The target is a thioredoxin-like protein from Spirochaetales.

Target sequence: MIRKITEAEARYAMAHGEFAPELRNSAPAVAIILTQSWCPQWRFMKAYLPQVDASLNADEKAGQTHIYYLEYDLEDWYEEFLPFKENTFQNWDVPYVRYYHQGRLTGESNFIADKGFIAALQRS

Starting minibinder sequence: QNYTLEEIIYFHFMALLNIFFSTGKATEKELDELERYIDEQISEERWKRILKAQLERVRERIRQ

All structures and outcomes here are computed, not measured, with each effect judged by comparing predicted interfaces.

Round 1 introduces p.Phe11Tyr/p.Arg46Glu into the binder, and predicted affinity decreases. In the starting design, Phe11 on helix 1 rests against target Ser37 and Trp38, while Arg46 on helix 3 hydrogen-bonds to the backbone of target Leu74 and pairs with Asp76. The variant cannot be placed reliably, so its contacts are unknown. A glutamate may be repelled by Asp76, but the added hydroxyl at position 11 could also contribute. The starting design remains the parent sequence.

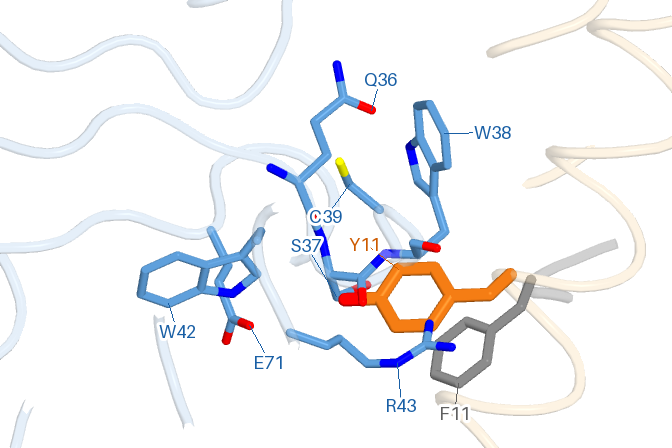
p.Phe11Tyr, overlaid on the earlier pose near target Ser37, Trp38 and Arg43, with the old side chain gray, the new one orange and target residues blue. Each close-up shows one of several predicted models, with close polar atoms joined by dashes; only those that persist from model to model count as bonds in the text.

In round 2, p.Ala53Ile is predicted to improve binding. Ala53, on helix 3, touches only target Glu79, whereas isoleucine also reaches Tyr78. The larger hydrophobic side chain probably covers aromatic surface that a methyl group leaves open. This variant becomes the parent sequence.

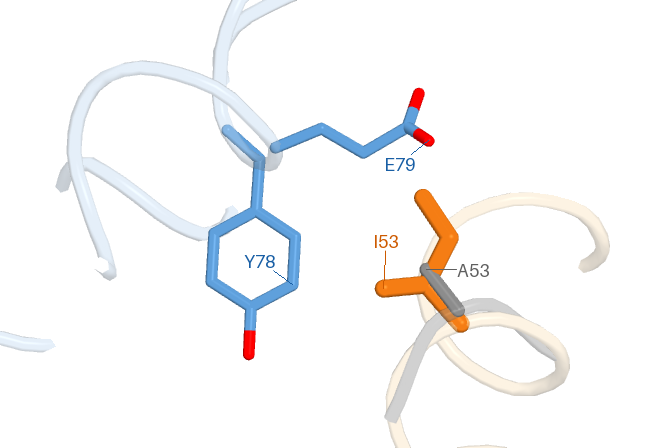
p.Ala53Ile beside target Tyr78 and Glu79.

Round 3 tests p.Phe21Trp/p.Ser22Lys/p.Arg46Lys, which comes out ahead in the prediction. Neither Phe21 nor Ser22 has a lasting contact with the target, but Trp21 lies against target Trp92 and Lys22 forms a salt bridge with Asp93. Lys46 keeps the hydrogen bond to the target Leu74 backbone and also leans on that residue. Extending the interface along helix 1 is a plausible source of the gain, although the mutations are not tested separately here. All three are carried forward.

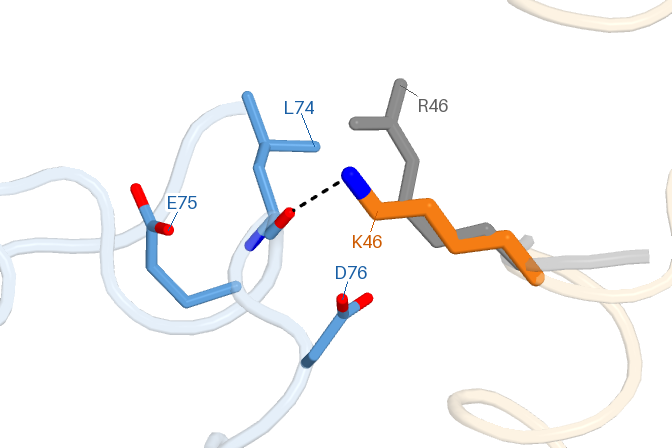
p.Arg46Lys next to target Leu74, Glu75 and Asp76.

With p.Met14Arg/p.Arg57Leu in round 4, the modelled interaction gets much weaker. In the parent sequence, Met14 sits against target Trp38, and Arg57 both contacts target Leu82 and pairs with Glu86. No dependable binding arrangement emerges for the variant. Placing a charge at a hydrophobic contact and removing a charge from a salt bridge could each be costly. Neither mutation is kept.

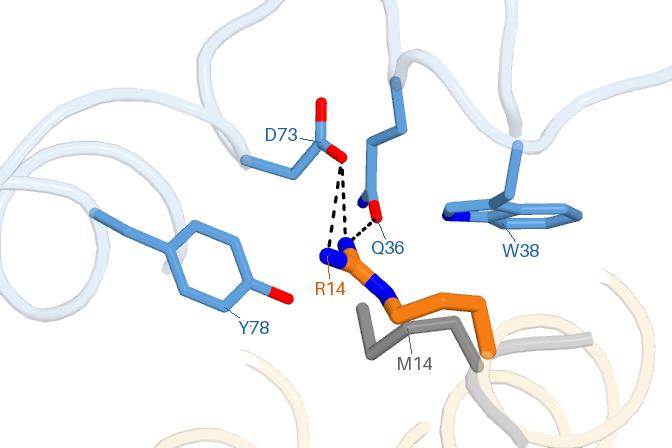
p.Met14Arg among target Gln36, Trp38, Asp73 and Tyr78.

Round 5 applies p.Lys22Gly/p.Lys46Arg, and the predicted effect is negative. Gly22 gives up the salt bridge to target Asp93, and Arg46 only grazes target Leu74, without the backbone hydrogen bond that lysine makes. Glycine also tends to destabilize helices, which may add to the cost of the lost contacts. The parent sequence retains both lysines.

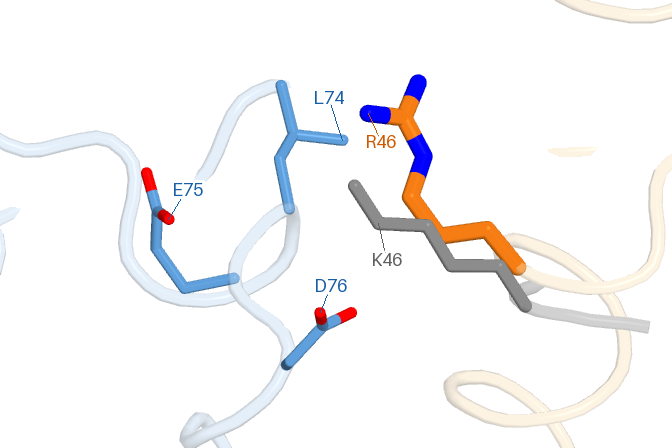
p.Lys46Arg alongside target Leu74, Glu75 and Asp76.

In round 6, p.Ile42Val leaves predicted affinity about the same. This binder loop position has no persistent target contact with either side chain. Elsewhere, binder Lys46 loses its hold on target Leu74, and binder Arg49 loses a hydrogen bond to the target Asp76 backbone, but these losses are not reflected in the outcome. Ile42 stays.

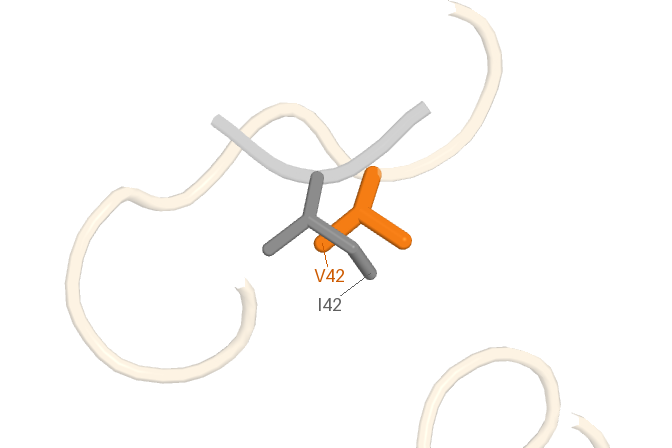
p.Ile42Val, with no target residue close enough to be drawn.

Round 7 brings p.Ala15Ile/p.Ile50Val, and predicted affinity increases. Ala15 contacts only target Trp38, while Ile15 spans Trp38 and Pro40. On helix 3, the shorter Val50 stays against target Tyr78 but no longer reaches Asp73, and binder Gln54 loses its hydrogen bond to Tyr78. Broader hydrophobic packing at position 15 may outweigh those losses, or valine may simply fit better beside the aspartate. Both mutations enter the parent sequence.

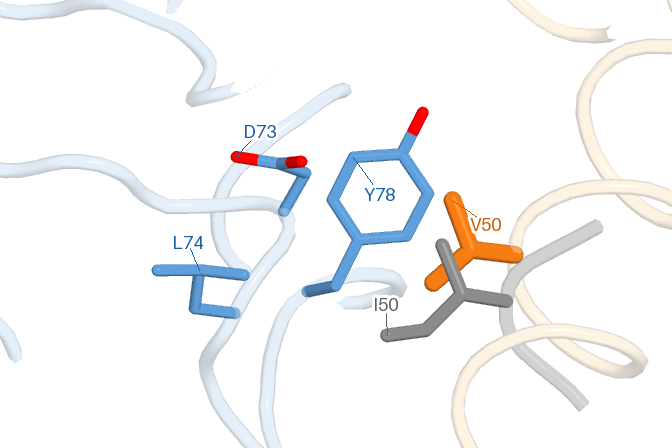
p.Ile50Val near target Asp73, Leu74 and Tyr78.

The round 8 mutation, p.Asn18Leu, is predicted to impair binding severely. Leucine lies against target Trp38 just as asparagine does, but binder Trp21, a helical turn away, loses contact with target Trp92. A branched, nonpolar side chain here may disturb how this end of helix 1 settles on the target. The mutation is dropped.

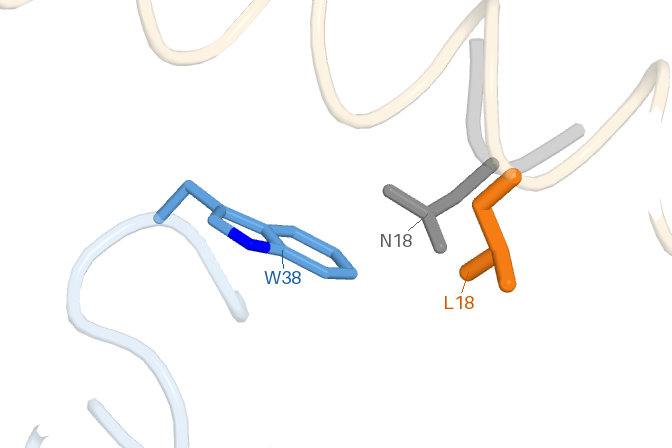
p.Asn18Leu against target Trp38.

In round 9, p.Tyr3Val/p.Tyr10Leu comes out far behind in the prediction. Val3 loses the marginal contact that Tyr3 has with target Arg43. Leu10 still touches target Trp38 but cannot replace the tyrosine's hydrogen bond to Asp73. Other helix 1 contacts rearrange: Glu7 pairs with target Arg43, Phe11 trades target Ser37 for Pro40, and Ile15 and Asn18 leave Trp38. This suggests that Tyr10 helps hold the helix in register, though its role is not isolated. Both tyrosines are retained.

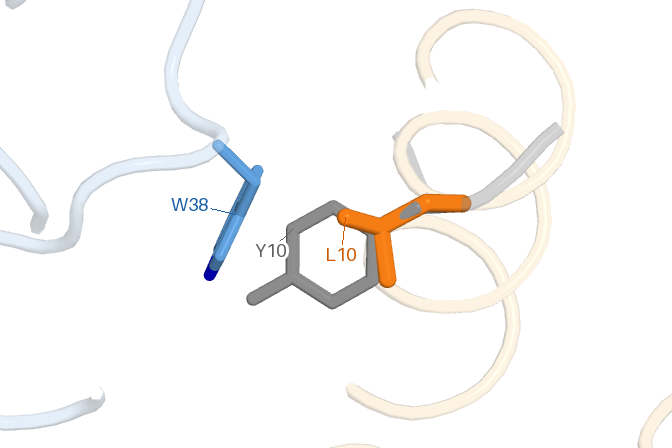
p.Tyr10Leu at target Trp38, with the old binder overlaid on the new pose.

Round 10 combines p.Phe11Asn/p.Asn18Ile/p.Gln54Arg, and predicted affinity decreases sharply. In the parent sequence, Phe11 contacts target Ser37 and Trp38, Asn18 also meets Trp38, and Gln54 just brushes target Tyr78. The variant's placement is too uncertain to assign contacts. Losing an aromatic ring and again making position 18 nonpolar may both disrupt the fit around Trp38, and an effect of Arg54 cannot be excluded. The set is discarded.

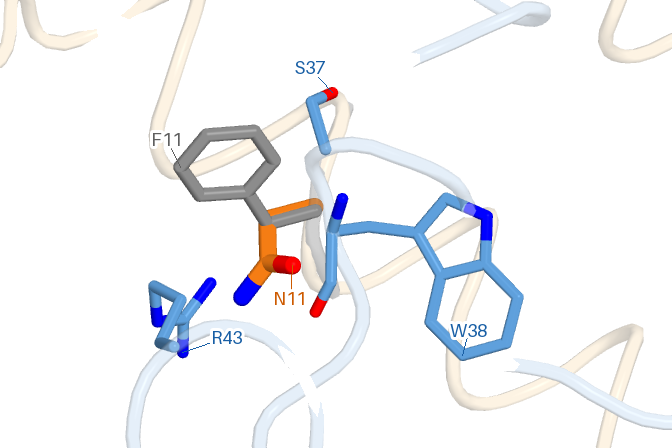
p.Phe11Asn, overlaid on the earlier pose beside target Ser37, Trp38 and Arg43.

For p.Ile15Ser/p.Lys22Ala/p.Arg57Met in round 11, the predicted effect is strongly negative. The mutations remove the hydrophobic side chain covering target Trp38 and Pro40, along with the positive charges facing target Asp93 and Glu86. With no trustworthy model of the new complex, it is only an inference that these losses together loosen both helices from the target. The parent sequence is unchanged.

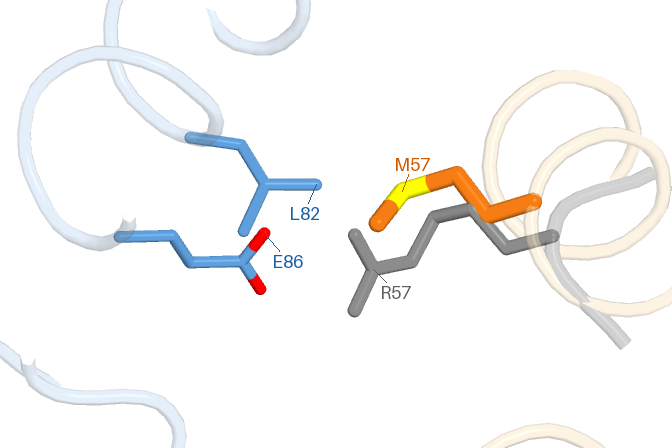
p.Arg57Met near target Leu82 and Glu86.

Round 12 makes p.Leu34Ile/p.Trp47Lys, and the modelled interaction gets stronger. Position 34, on helix 2, has no stable target contact before or after, and Lys47 gives up the packing of Trp47 against target Leu74. Nearby, binder Lys46 gains a salt bridge to target Asp76 and binder Arg49 settles against Glu79, while on helix 1 Phe11 loses target Ser37. Extra positive charge may suit this acidic stretch of the target, but an indirect effect of Ile34 is also possible. Both mutations are adopted.

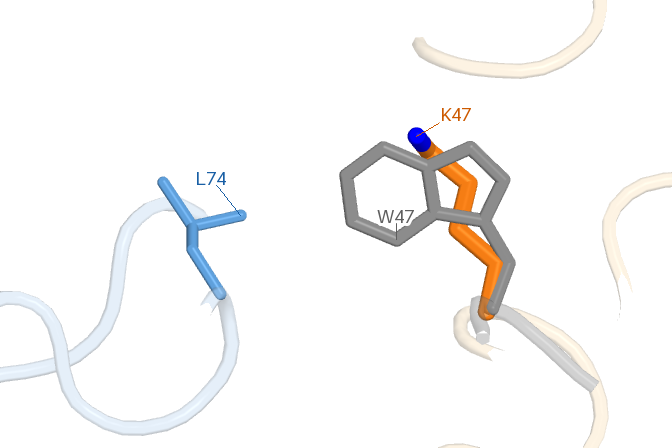
p.Trp47Lys beside target Leu74.

In round 13, p.Ile15Pro/p.Asn18Arg/p.Arg49Asn comes out about level in the prediction. Pro15 keeps target Trp38 but loses Pro40. Arg18 stays against Trp38 and adds a hydrogen bond to the target Trp92 backbone. Asn49 replaces the packing and salt bridge at target Glu79 with a hydrogen bond, and binder Arg57 slips off target Leu82. The gain at position 18 may offset these losses and the usual cost of proline in a helix. None of the mutations is carried forward.

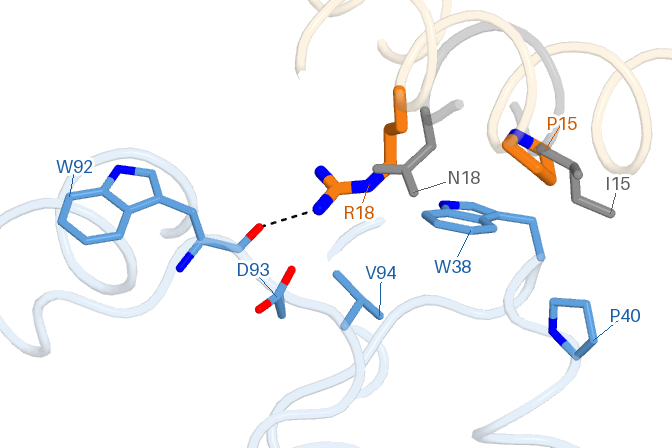
p.Ile15Pro/p.Asn18Arg with target Trp38, Pro40, Trp92 and Asp93.

With p.Met14Phe in round 14, predicted affinity decreases. Both side chains contact target Trp38, but with phenylalanine present, binder Tyr10 no longer does, and binder Arg49 stops packing against target Glu79. The rigid ring probably shares the space around Trp38 less easily than flexible methionine. Met14 remains in the parent sequence.

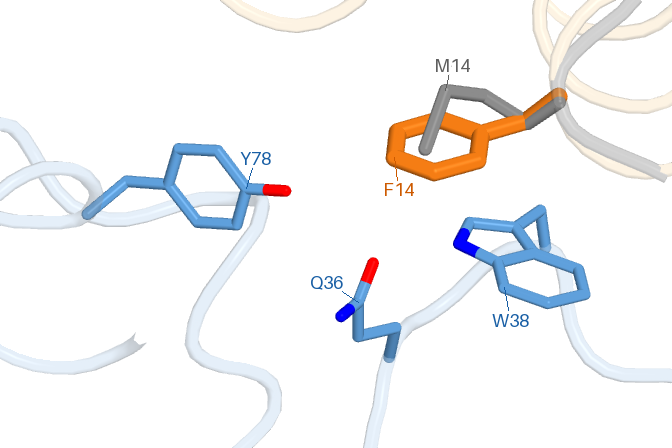
p.Met14Phe among target Gln36, Trp38 and Tyr78.

Round 15 tries p.Ile15Trp/p.Asn18Ile/p.Lys46Asn, which is predicted to impair binding. Trp15 and Ile18 both touch target Trp38, but position 15 loses Pro40. Asn46 hydrogen-bonds to the backbone of target Asp73 instead of Leu74 and has no salt bridge to Asp76, and binder Arg49 lets go of target Glu79. Binder Tyr3 gains contacts with the Trp38 backbone and target Arg43, and binder Glu7 pairs with Arg43, apparently without making up the difference. The variant is set aside.

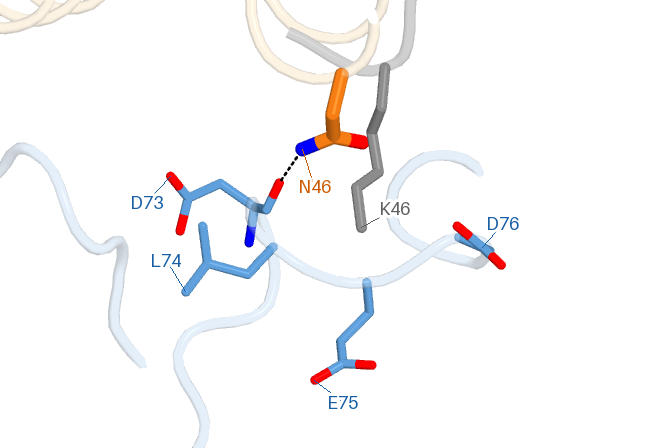
p.Lys46Asn next to target Asp73, Leu74, Glu75 and Asp76.

In round 16, p.Lys46Arg alone has an essentially neutral predicted effect. Arginine keeps the salt bridge to target Asp76 and exchanges the Leu74 backbone hydrogen bond for packing against Leu74 and Glu75. Either long, positive side chain seems to serve. This points toward p.Lys22Gly as the cause of the decline in round 5, although the parent sequence has changed since then. Lys46 is kept.

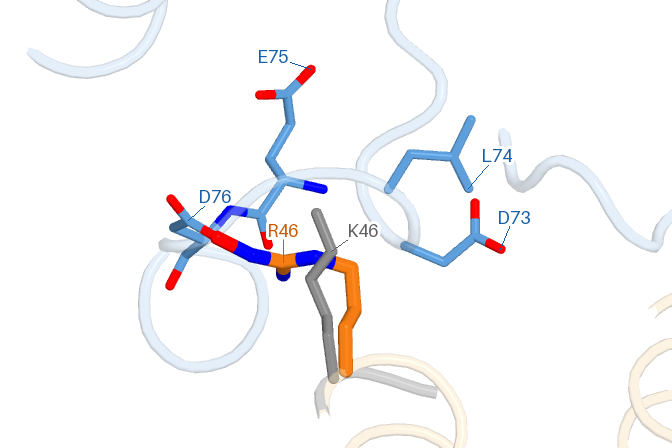
p.Lys46Arg with target Asp73, Leu74, Glu75 and Asp76.

The best design overall is the one from round 12, which comes out far ahead of the starting design in the prediction. It carries p.Ala15Ile/p.Phe21Trp/p.Ser22Lys/p.Leu34Ile/p.Arg46Lys/p.Trp47Lys/p.Ile50Val/p.Ala53Ile.

Final sequence: QNYTLEEIIYFHFMILLNIFWKTGKATEKELDEIERYIDEQISEEKKKRVLKIQLERVRERIRQ

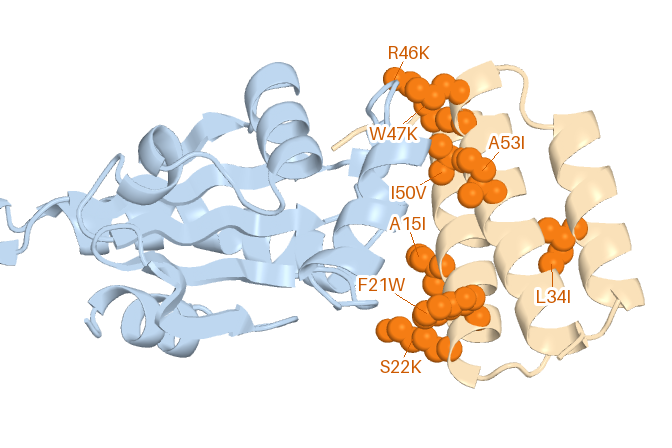
The whole final complex, with the target pale blue, the binder pale orange and the side chains that differ from the start as orange spheres.

Against this target, the predictions favor a binder whose helix 1 fits closely around target Trp38. That means an aromatic Phe11, a flexible Met14, a medium-sized hydrophobic Ile15 that also reaches target Pro40, and a polar side chain at position 18. Binder Tyr10 joins this cluster while hydrogen-bonding to target Asp73. Farther along the helix, the favored designs pair Trp21 with target Trp92 and a positive charge at position 22 with target Asp93.

On helix 3, they favor branched hydrophobic residues, Val50 and Ile53, against target Tyr78, flanked by long, positive side chains at positions 46, 49 and 57 that meet target Asp76, Glu79 and Glu86, respectively. Only the gain from Ile53 is shown by a single mutation; the other gains come from combinations.

The predictions argue most directly against leucine at position 18 and phenylalanine at 14, so added hydrophobic bulk around target Trp38 does not automatically help. With less certainty, since these changes come in groups, they also argue against replacing Tyr10 or Phe11, putting a charge at position 14, and removing or reversing the positive charges that face the target's acidic residues.